# Fitting a nanobody to an iron-sulfur cluster assembly protein

A surface rich in prolines, aromatic rings and aliphatic side chains offers few hydrogen bonds, so a binder must match its shape while accommodating the glutamates nearby. That is the problem posed by this site on the iron-sulfur cluster assembly protein of a Candidatus Bathyarchaeota archaeon.

Target sequence: MPVDESKLSEEERIVYNALKDIRDPELGFSIVEAGFIDEVKVEDGRARIIYHLSAPFCPPIFALQIGLDIKHKLHSLPFIRESEVILVDHWQSEEINKAIRDYKP

Starting nanobody: QVQLQESGGGLVQAGGSLRLSCAASGSVSSDMVYGWYRQAPGKLRELVAAIPSEGKTYYADSVKGRFTISRDNAKNTVYLQMNSLKAEDTAVYYCNAHSGDIFINDYYWGQGTQVTVSS

A model of the two together, with the target as the first chain:
């Protein structure tokens, strides 16, 4: 389900708009415009982003790169202190999510 | 470097079967993850099936129950058994391989083999 922008808080809208700059490293499309973002939640300086890609077997290095780019973008925002970036519907998602969690921007 | 060579494509009548093979050569590792993709005219390349070194295989919904991916590690070869073929299965089929290590940018494509399903 695409993110319903009408239900986003002010901070969540700022995050969502910032994510529009993130491009798929293989194909160059905005990940937001491609519909890859499933959840944007911001609460007390903590952001949670859930994302997917166009197929469950998309190249794992590119799936990881997108997750790390999201994490970098989140921590560029002054009101974000912590982040959780979660890839869903990828067959290597467990390993990729561990790498995203361990990455310090 | 890894080289991938597909074979087994051709013309087949609807309802028929084909078996595709993909031979991997060069610096092939045992942790390679193989996939079969296909690209029909006017469409984007899509993942059909994938087989990691360990764990579950994957199938696109459009081929479940009809296609089977398998691998022979002694021969560094991956297979796609395609049964009950339909006209919409017509495409160029590509073998793909990448390292099981998500930090390694090690991603290879074959040249493709044409599969044409006639009615």
């Amino acid at each position: 389900m695409p993110v319903d922008e009408s239900k986003l808080s002010e901070e969540e809208r700022i995050v969502y708009n910032a994510l529009k700059d993130i491009r798929d490293p293989e194909l160059g499309f905005s990940i937001v415009e491609a519909g890859f973002i499933d959840e944007v939640k911001v609460e007390d300086g903590r952001a949670r982003i859930i994302y997917h890609l166009s197929a469950p077997f998309c190249p794992p290095i590119f799936a990881l790169q997108i997750g790390l780019d999201i994490k970098h973008k989140l921590h560029s925002l002054p009101f974000i202190r912590e982040s959780e970036v979660i890839l869903v519907d990828h067959w290597q998602s467990e390993e990729i999510n561990k790498a995203i969690r361990d990455y310090k921007p | 470097q890894v080289q991938l060579q597909e074979s087994g494509g051709g013309l087949v009548q609807a309802g028929g079967s084909l078996r595709l093979s993909c031979a991997a050569s060069g610096s092939v590792s045992s942790d390679m993850v193989y996939g079969w993709y296909r690209q029909a005219p006017g469409k984007l390349r899509e993942l059909v099936a994938a087989i990691p070194s360990e764990g579950k295989t994957y199938y696109a919904d459009s081929v479940k129950g009809r296609f089977t991916i398998s691998r022979d590690n002694a021969k560094n070869t991956v297979y796609l058994q395609m049964n009950s073929l339909k006209a919409e299965d017509t495409a160029v089929y590509y073998c793909n391989a990448h390292s099981g290590d998500i930090f390694i940018n090690d991603y290879y494509w074959g040249q493709g083999t044409q599969v044409t399903v006639s009615s």

All structures and binding effects here are computed predictions, not experimental measurements. Residues are numbered sequentially along each chain, without an antibody numbering scheme. Each round makes substitutions in the template, the best nanobody so far, and they carry forward only if the variant improves on it.

## Round 1: H98K

His98, in the binder's CDR3 loop, rests against target Pro60. With H98K, computed binding goes down. The variant has no reliably modelled pose, but a flexible, charged lysine may be a poor replacement for a ring beside proline.

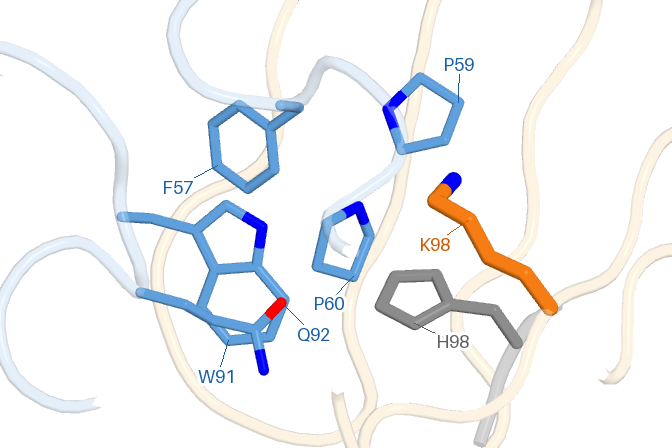
H98K, with the old side chain gray, the new one orange, and target residues including Pro59 and Pro60 blue. Dashes in these pictures mark polar contacts in a single prediction; only those that persist from model to model count as bonds in the text.

## Round 2: Y107F

Y107F removes the hydroxyl from CDR3's Tyr107, which touches target Pro59. The variant is predicted to bind more weakly. Its placement is uncertain, though the result suggests that a polar group is useful here.

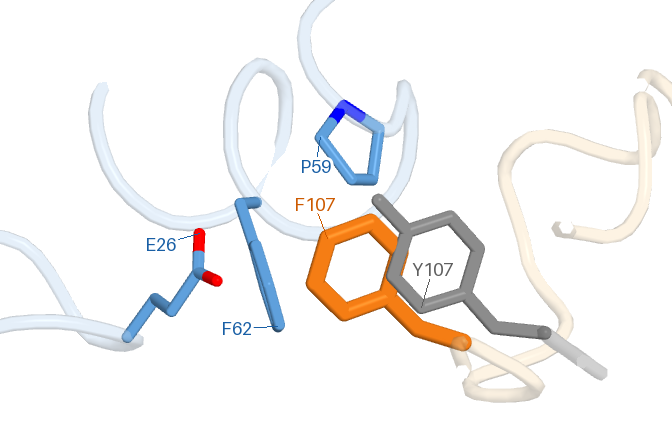
Y107F beside target Glu26, Pro59 and Phe62.

## Round 3: Y34I, A50R, Y58I

In CDR2, Ala50 meets target Phe57 and Tyr58 meets target Pro56, while CDR1's Tyr34 has no consistent partner. Replacing all three is predicted to weaken binding. No dependable pose emerges; arginine may crowd a space that suits alanine, but its effect is not isolated.

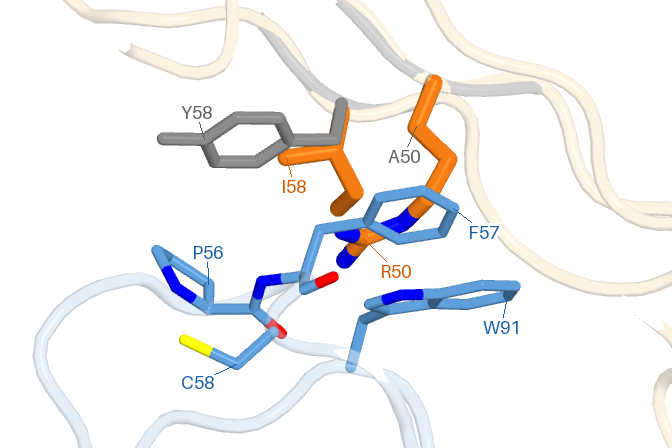
A50R and Y58I, overlaid on the template's pose, near target Pro56, Phe57 and Trp91.

## Round 4: Y107S

CDR3's Tyr107, against target Pro59, now loses its ring. The nanobody is predicted to bind worse and cannot be placed with confidence. Serine keeps a hydroxyl but may be too short to reach the surface.

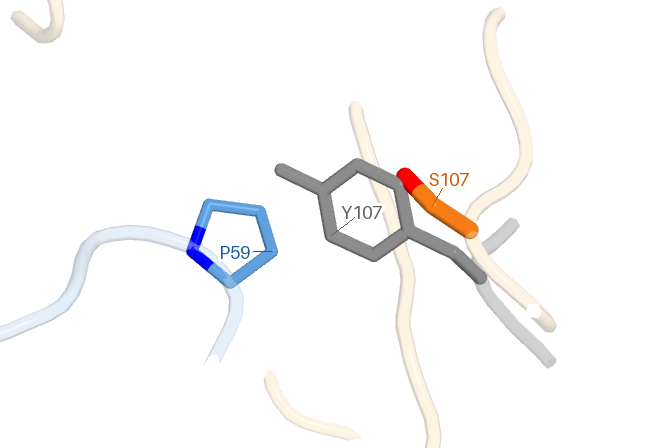
Y107S beside target Pro59.

## Round 5: G100P

Gly100 in CDR3 only grazes target Gln92. With proline in its place, computed binding goes up, and G100P enters the template.

Pro100 lies against target Trp91 and makes a backbone hydrogen bond to Gln92, although binder His98 leaves target Pro60. Proline's ring pairs well with aromatic faces, and its restricted backbone may also hold the loop in a suitable shape.

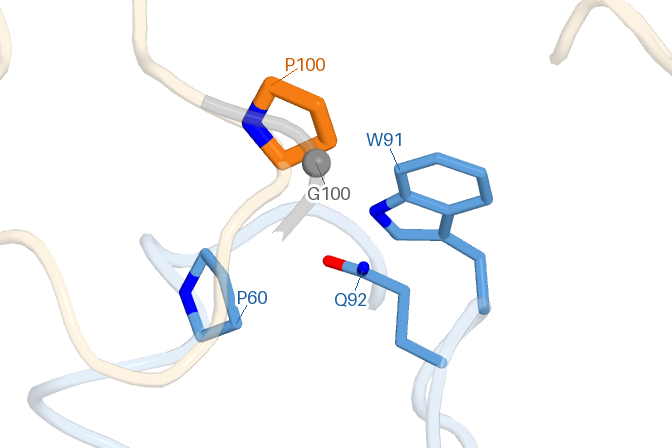
G100P among target Pro60, Trp91 and Gln92.

## Round 6: Y58W

Y58W enlarges the CDR2 ring that now covers target Pro56 and Phe57. Predicted binding is essentially unchanged, so the template keeps tyrosine. Tryptophan touches the same residues, and binder His98 regains target Pro60. Either aromatic ring seems sufficient for this patch.

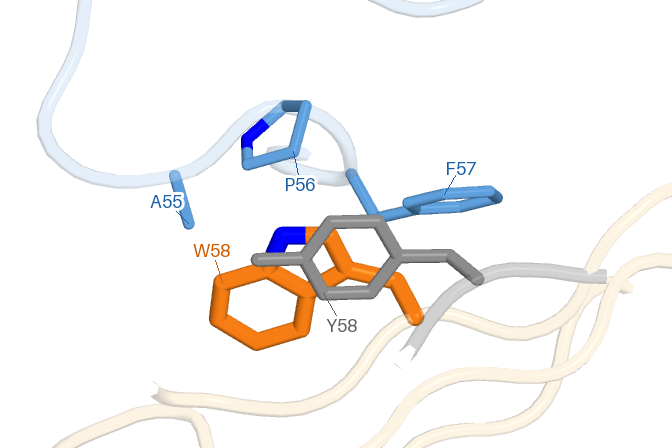
Y58W beside target Ala55, Pro56 and Phe57.

## Round 7: V33I, I102V, N105Q

CDR1's Val33 contacts target Phe57 and Trp91. In CDR3, Ile102 sits among target Pro60, Leu64, Glu95 and Ile96, and Asn105 touches target Ile61. Each substitution adds or removes just one carbon, yet computed binding goes down sharply. Without a trustworthy pose, the loss cannot be traced to a particular contact.

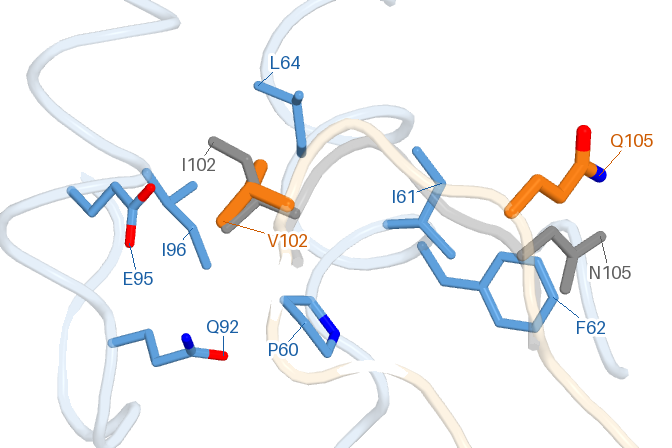
I102V and N105Q near target Pro60, Ile61, Leu64 and Ile96.

## Round 8: V33I, H98F, P100H

The substitution at binder Val33, against target Phe57 and Trp91, returns with changes to CDR3's His98, now on target Pro59, and Pro100, at target Trp91 and Gln92. This combination is predicted to bind worse.

Phe98 reaches target Pro59 and Pro60, His100 keeps proline's contacts, and binder Phe103 gains target Ala99. However, Ile33 loses target Phe57 and binder Pro52 loses target Trp91. The larger side chains may shift the nanobody away from those rings.

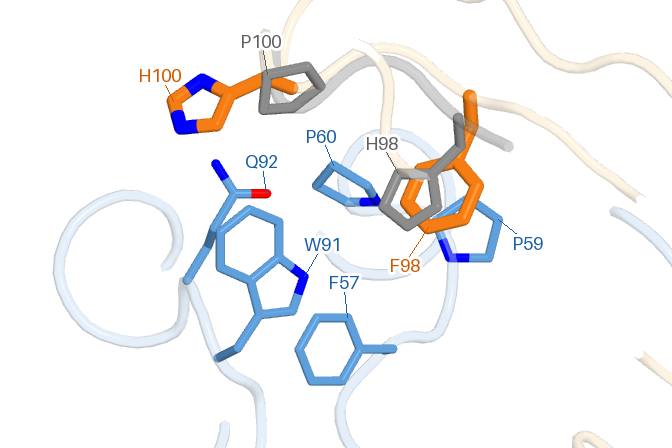
H98F and P100H near target Pro59, Pro60, Trp91 and Gln92.

## Round 9: M32F, P52N, F103W

Met32 in CDR1 has no lasting target contact, Pro52 in CDR2 touches target Phe57 and Trp91, and Phe103 in CDR3 touches target Leu64. The triple variant is predicted to bind more tightly and becomes the template.

Trp103 spans target Leu64 and Ala99, Asn52 retains only Trp91, and Phe32 still lacks a partner. Binder Lys56 gains target Phe57, while Val33 loses target Trp91. The broader tryptophan ring plausibly covers more nonpolar surface, but no substitution can be credited alone.

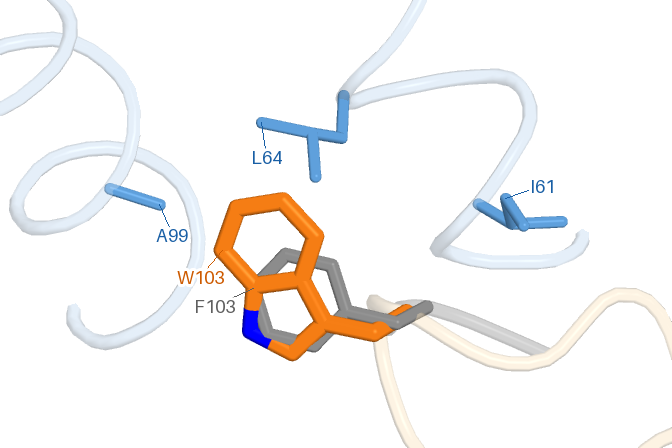
F103W beside target Ile61, Leu64 and Ala99.

## Round 10: A50V, H98Y, Y107V

Binder Ala50 rests on target Phe57 and His98 on target Pro59. In this template, Tyr107 hydrogen-bonds to target Glu26 and lies against it, Pro59 and Phe62. Together the substitutions are predicted to weaken binding.

Tyr98 adds contact with target Pro60 and a hydrogen bond to the Phe57 backbone, but Val107 loses Glu26. Val50 still touches target Phe57, whereas binder Val33 and Lys56 no longer do. These losses may outweigh the new hydrogen bond.

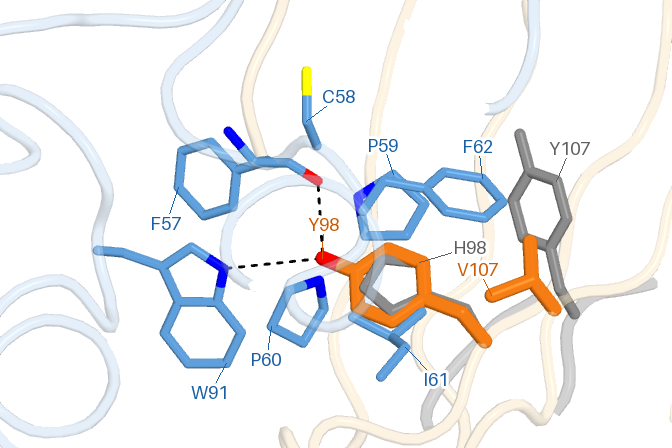
H98Y and Y107V near target Phe57, Pro59, Pro60 and Phe62.

## Round 11: Y58P

CDR2's Tyr58 stretches across target Ala55, Pro56 and Phe57. When it becomes proline, computed binding goes down. Only its Phe57 contact survives, although binder Lys56 picks up target Trp91. Proline probably covers too little of this target loop and may also strain the binder's backbone.

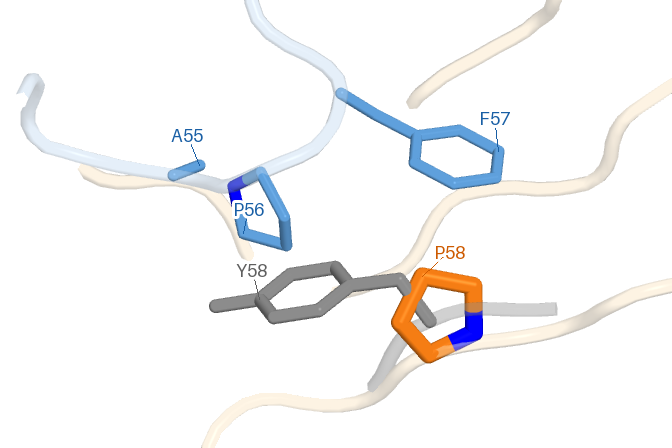
Y58P beside target Ala55, Pro56 and Phe57.

## Round 12: Y58K, S99T, D101G

The same tyrosine over target Ala55, Pro56 and Phe57 changes along with CDR3's Ser99 and Asp101, which both just brush target Pro60. The variant is predicted to bind far more weakly. Its pose is unresolved, so loss of the ring and a looser CDR3 are only possible explanations.

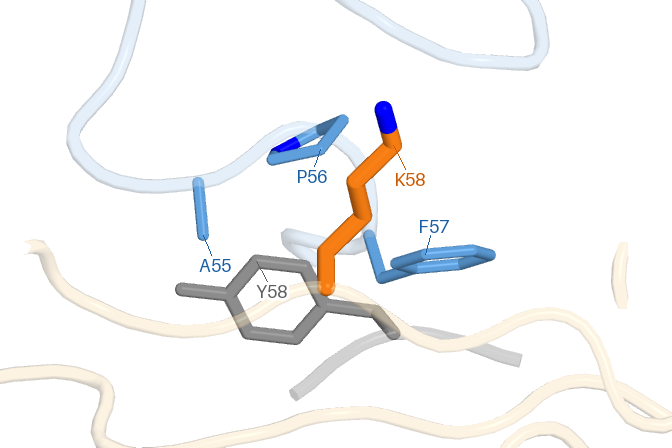
Y58K near target Ala55, Pro56 and Phe57.

## Round 13: I104T, N105L, Y107E

In CDR3, Ile104 skims target Ile61, and Asn105 skims Ile61 and Phe62. Tyr107 hydrogen-bonds to target Glu26 and also contacts Pro59 and Phe62. The three substitutions are predicted to strengthen binding, and all carry forward.

Leu105 settles against target Ile61 and Phe62, Thr104 stays peripheral, and binder Val33 regains target Trp91. Glu107 keeps target Pro59 but brings a negative charge near Glu26, which should be unfavorable. Leucine's hydrophobic packing may more than offset that cost, though it is not tested alone.

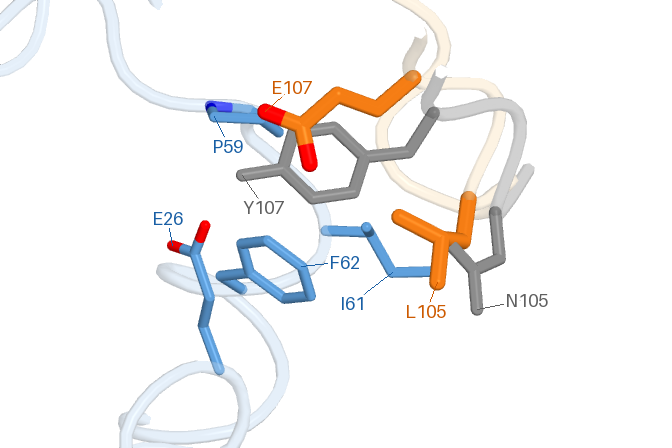
Y107E and N105L near target Glu26, Pro59, Ile61 and Phe62.

## Round 14: I102V

I102V trims one carbon from the CDR3 side chain nestled among target Pro60, Leu64, Glu95 and Ile96. Computed binding goes down steeply. Valine touches the same residues, so the contacts do not explain the loss. It may fill the space less snugly, which could also have contributed in round 7.

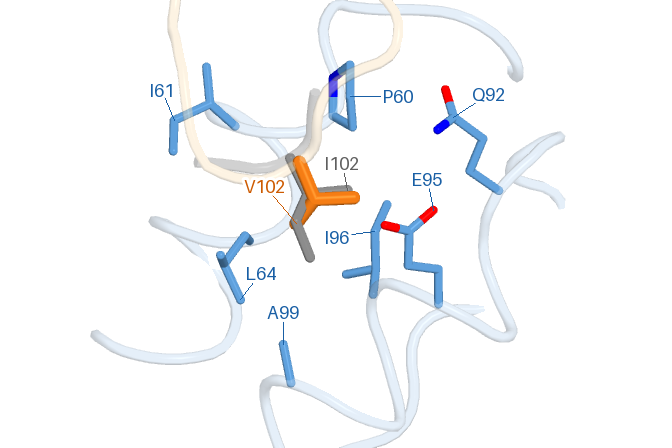
I102V among target Pro60, Leu64, Glu95 and Ile96.

## Round 15: N52H, I102L, L105V

Binder Ile102, in that same hollow, changes alongside Asn52, on target Trp91, and Leu105, on target Ile61 and Phe62. This nanobody is predicted to bind much worse.

All three positions keep their partners. Binder Val33 loses target Trp91, while His98 gains a hydrogen bond to the target Phe57 backbone and Glu107 presses against target Glu26. A poorer fit or closer like charges could be responsible, but the contacts leave the cause open.

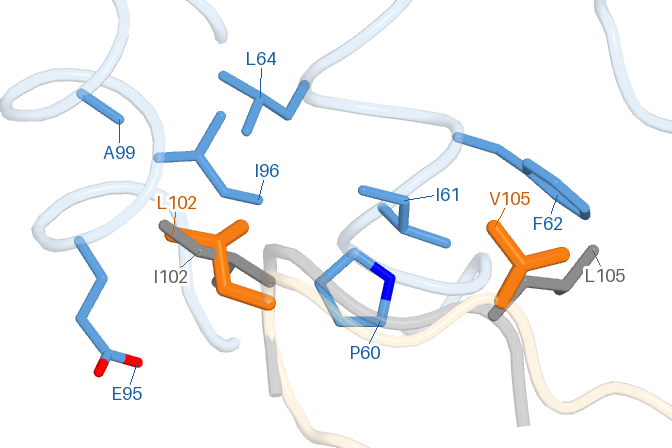
I102L and L105V near target Pro60, Ile61, Phe62, Leu64 and Ile96.

## Round 16: V33T, K56P, P100A

Binder Val33 and Pro100 both touch target Trp91, Pro100 also bonds to Gln92, and CDR2's Lys56 lies on target Phe57. Substituting them is predicted to weaken binding greatly.

Thr33 contacts Phe57 instead of Trp91, and the binder's new Pro56 hardly reaches Phe57. Ala100 preserves proline's contacts, and binder His98 gains a hydrogen bond to the target Phe57 backbone. Thinner packing around the aromatic rings and a more flexible CDR3 may both contribute.

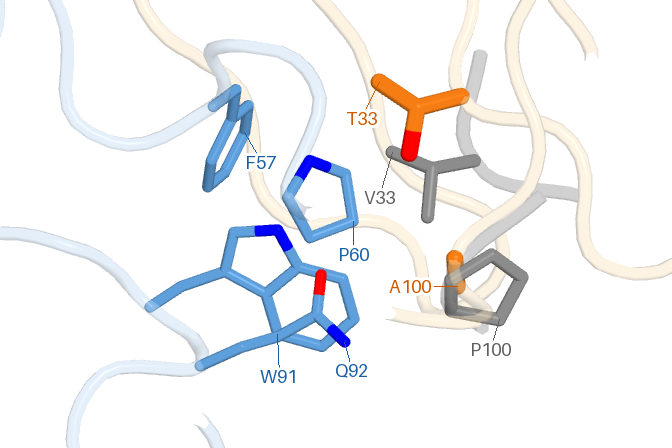
P100A and V33T near target Phe57, Trp91 and Gln92.

## Round 17: P100S, L105N, E107Y

Binder Leu105, on target Ile61 and Phe62, and Glu107, by target Pro59 and Glu26, revert to their starting residues. Serine replaces Pro100 at target Trp91 and Gln92. The result is predicted to bind more weakly.

Tyr107 restores the hydrogen bond to Glu26, but Asn105 makes only glancing contact, and Ser100 keeps its backbone bond while losing Trp91. Other contacts around target Phe57 and Trp91 also rearrange. The recovered hydrogen bond apparently cannot make up for the lost nonpolar packing.

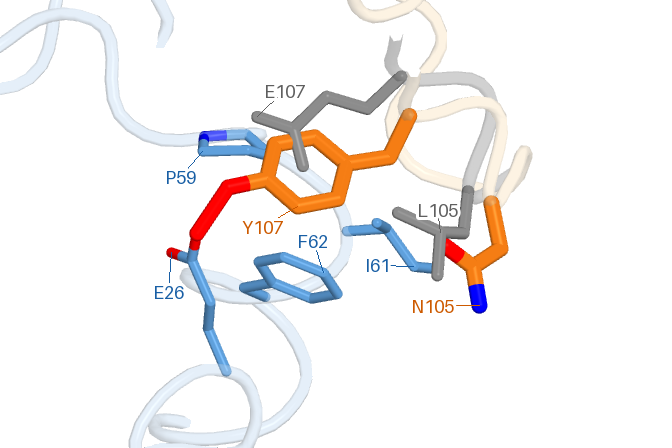
E107Y and L105N near target Glu26, Pro59, Ile61 and Phe62.

## Round 18: Y58V

Y58V puts a short, branched side chain where CDR2's tyrosine covers target Pro56 and Phe57. Computed binding goes down.

Val58 touches target Phe57 and Trp91 but loses Pro56. Binder Tyr37 and Leu47 gain Phe57, Leu47 leaves target Ala55, and Lys56 moves from Phe57 to Trp91, which Val33 loses. Together with the proline and tryptophan results, this suggests that position 58 needs a broad ring to reach target Pro56.

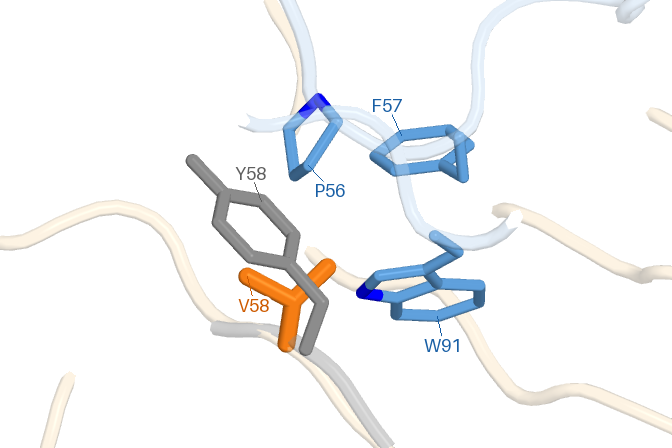
Y58V beside target Pro56, Phe57 and Trp91.

## The resulting nanobody and its interface

The best design is the template from round 13, carrying M32F, P52N, G100P, F103W, I104T, N105L and Y107E. It is predicted to bind far better than the starting nanobody, with a confidently modelled interface.

Final nanobody: QVQLQESGGGLVQAGGSLRLSCAASGSVSSDFVYGWYRQAPGKLRELVAAINSEGKTYYADSVKGRFTISRDNAKNTVYLQMNSLKAEDTAVYYCNAHSPDIWTLDEYWGQGTQVTVSS

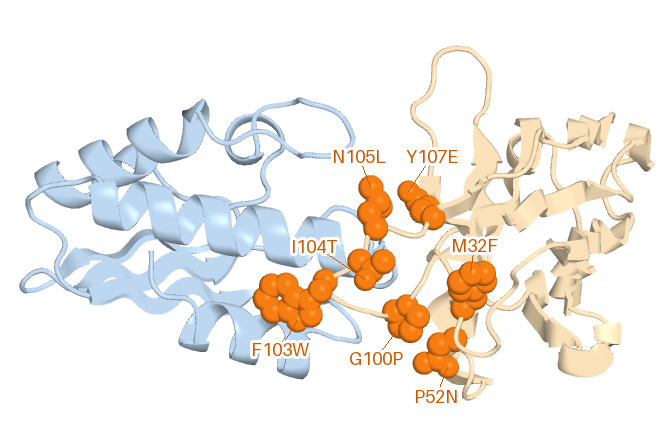
The final complex, with the target pale blue, the binder pale orange, and side chains that differ from the start as orange spheres.

The predictions favor a closely fitted, mostly nonpolar CDR3. The clearest preferences are for proline at binder position 100, against target Trp91 with a backbone bond to Gln92, and isoleucine at 102, among target Pro60, Leu64, Glu95 and Ile96. In CDR2, they favor an aromatic ring at 58 over target Pro56 and Phe57. Tryptophan at 103, on target Leu64 and Ala99, and leucine at 105, on target Ile61 and Phe62, also look useful, though their support comes from combined substitutions.

The predictions argue against shortening binder Ile102, replacing the ring at 58 with valine or proline, and putting lysine at 98. At 107, tyrosine is preferred to phenylalanine or serine, while glutamate is tolerated alongside Thr104 and Leu105 without evidence that it helps by itself. Variants that gain a hydrogen bond while giving up nonpolar packing at Val33 and elsewhere are predicted to fare worse.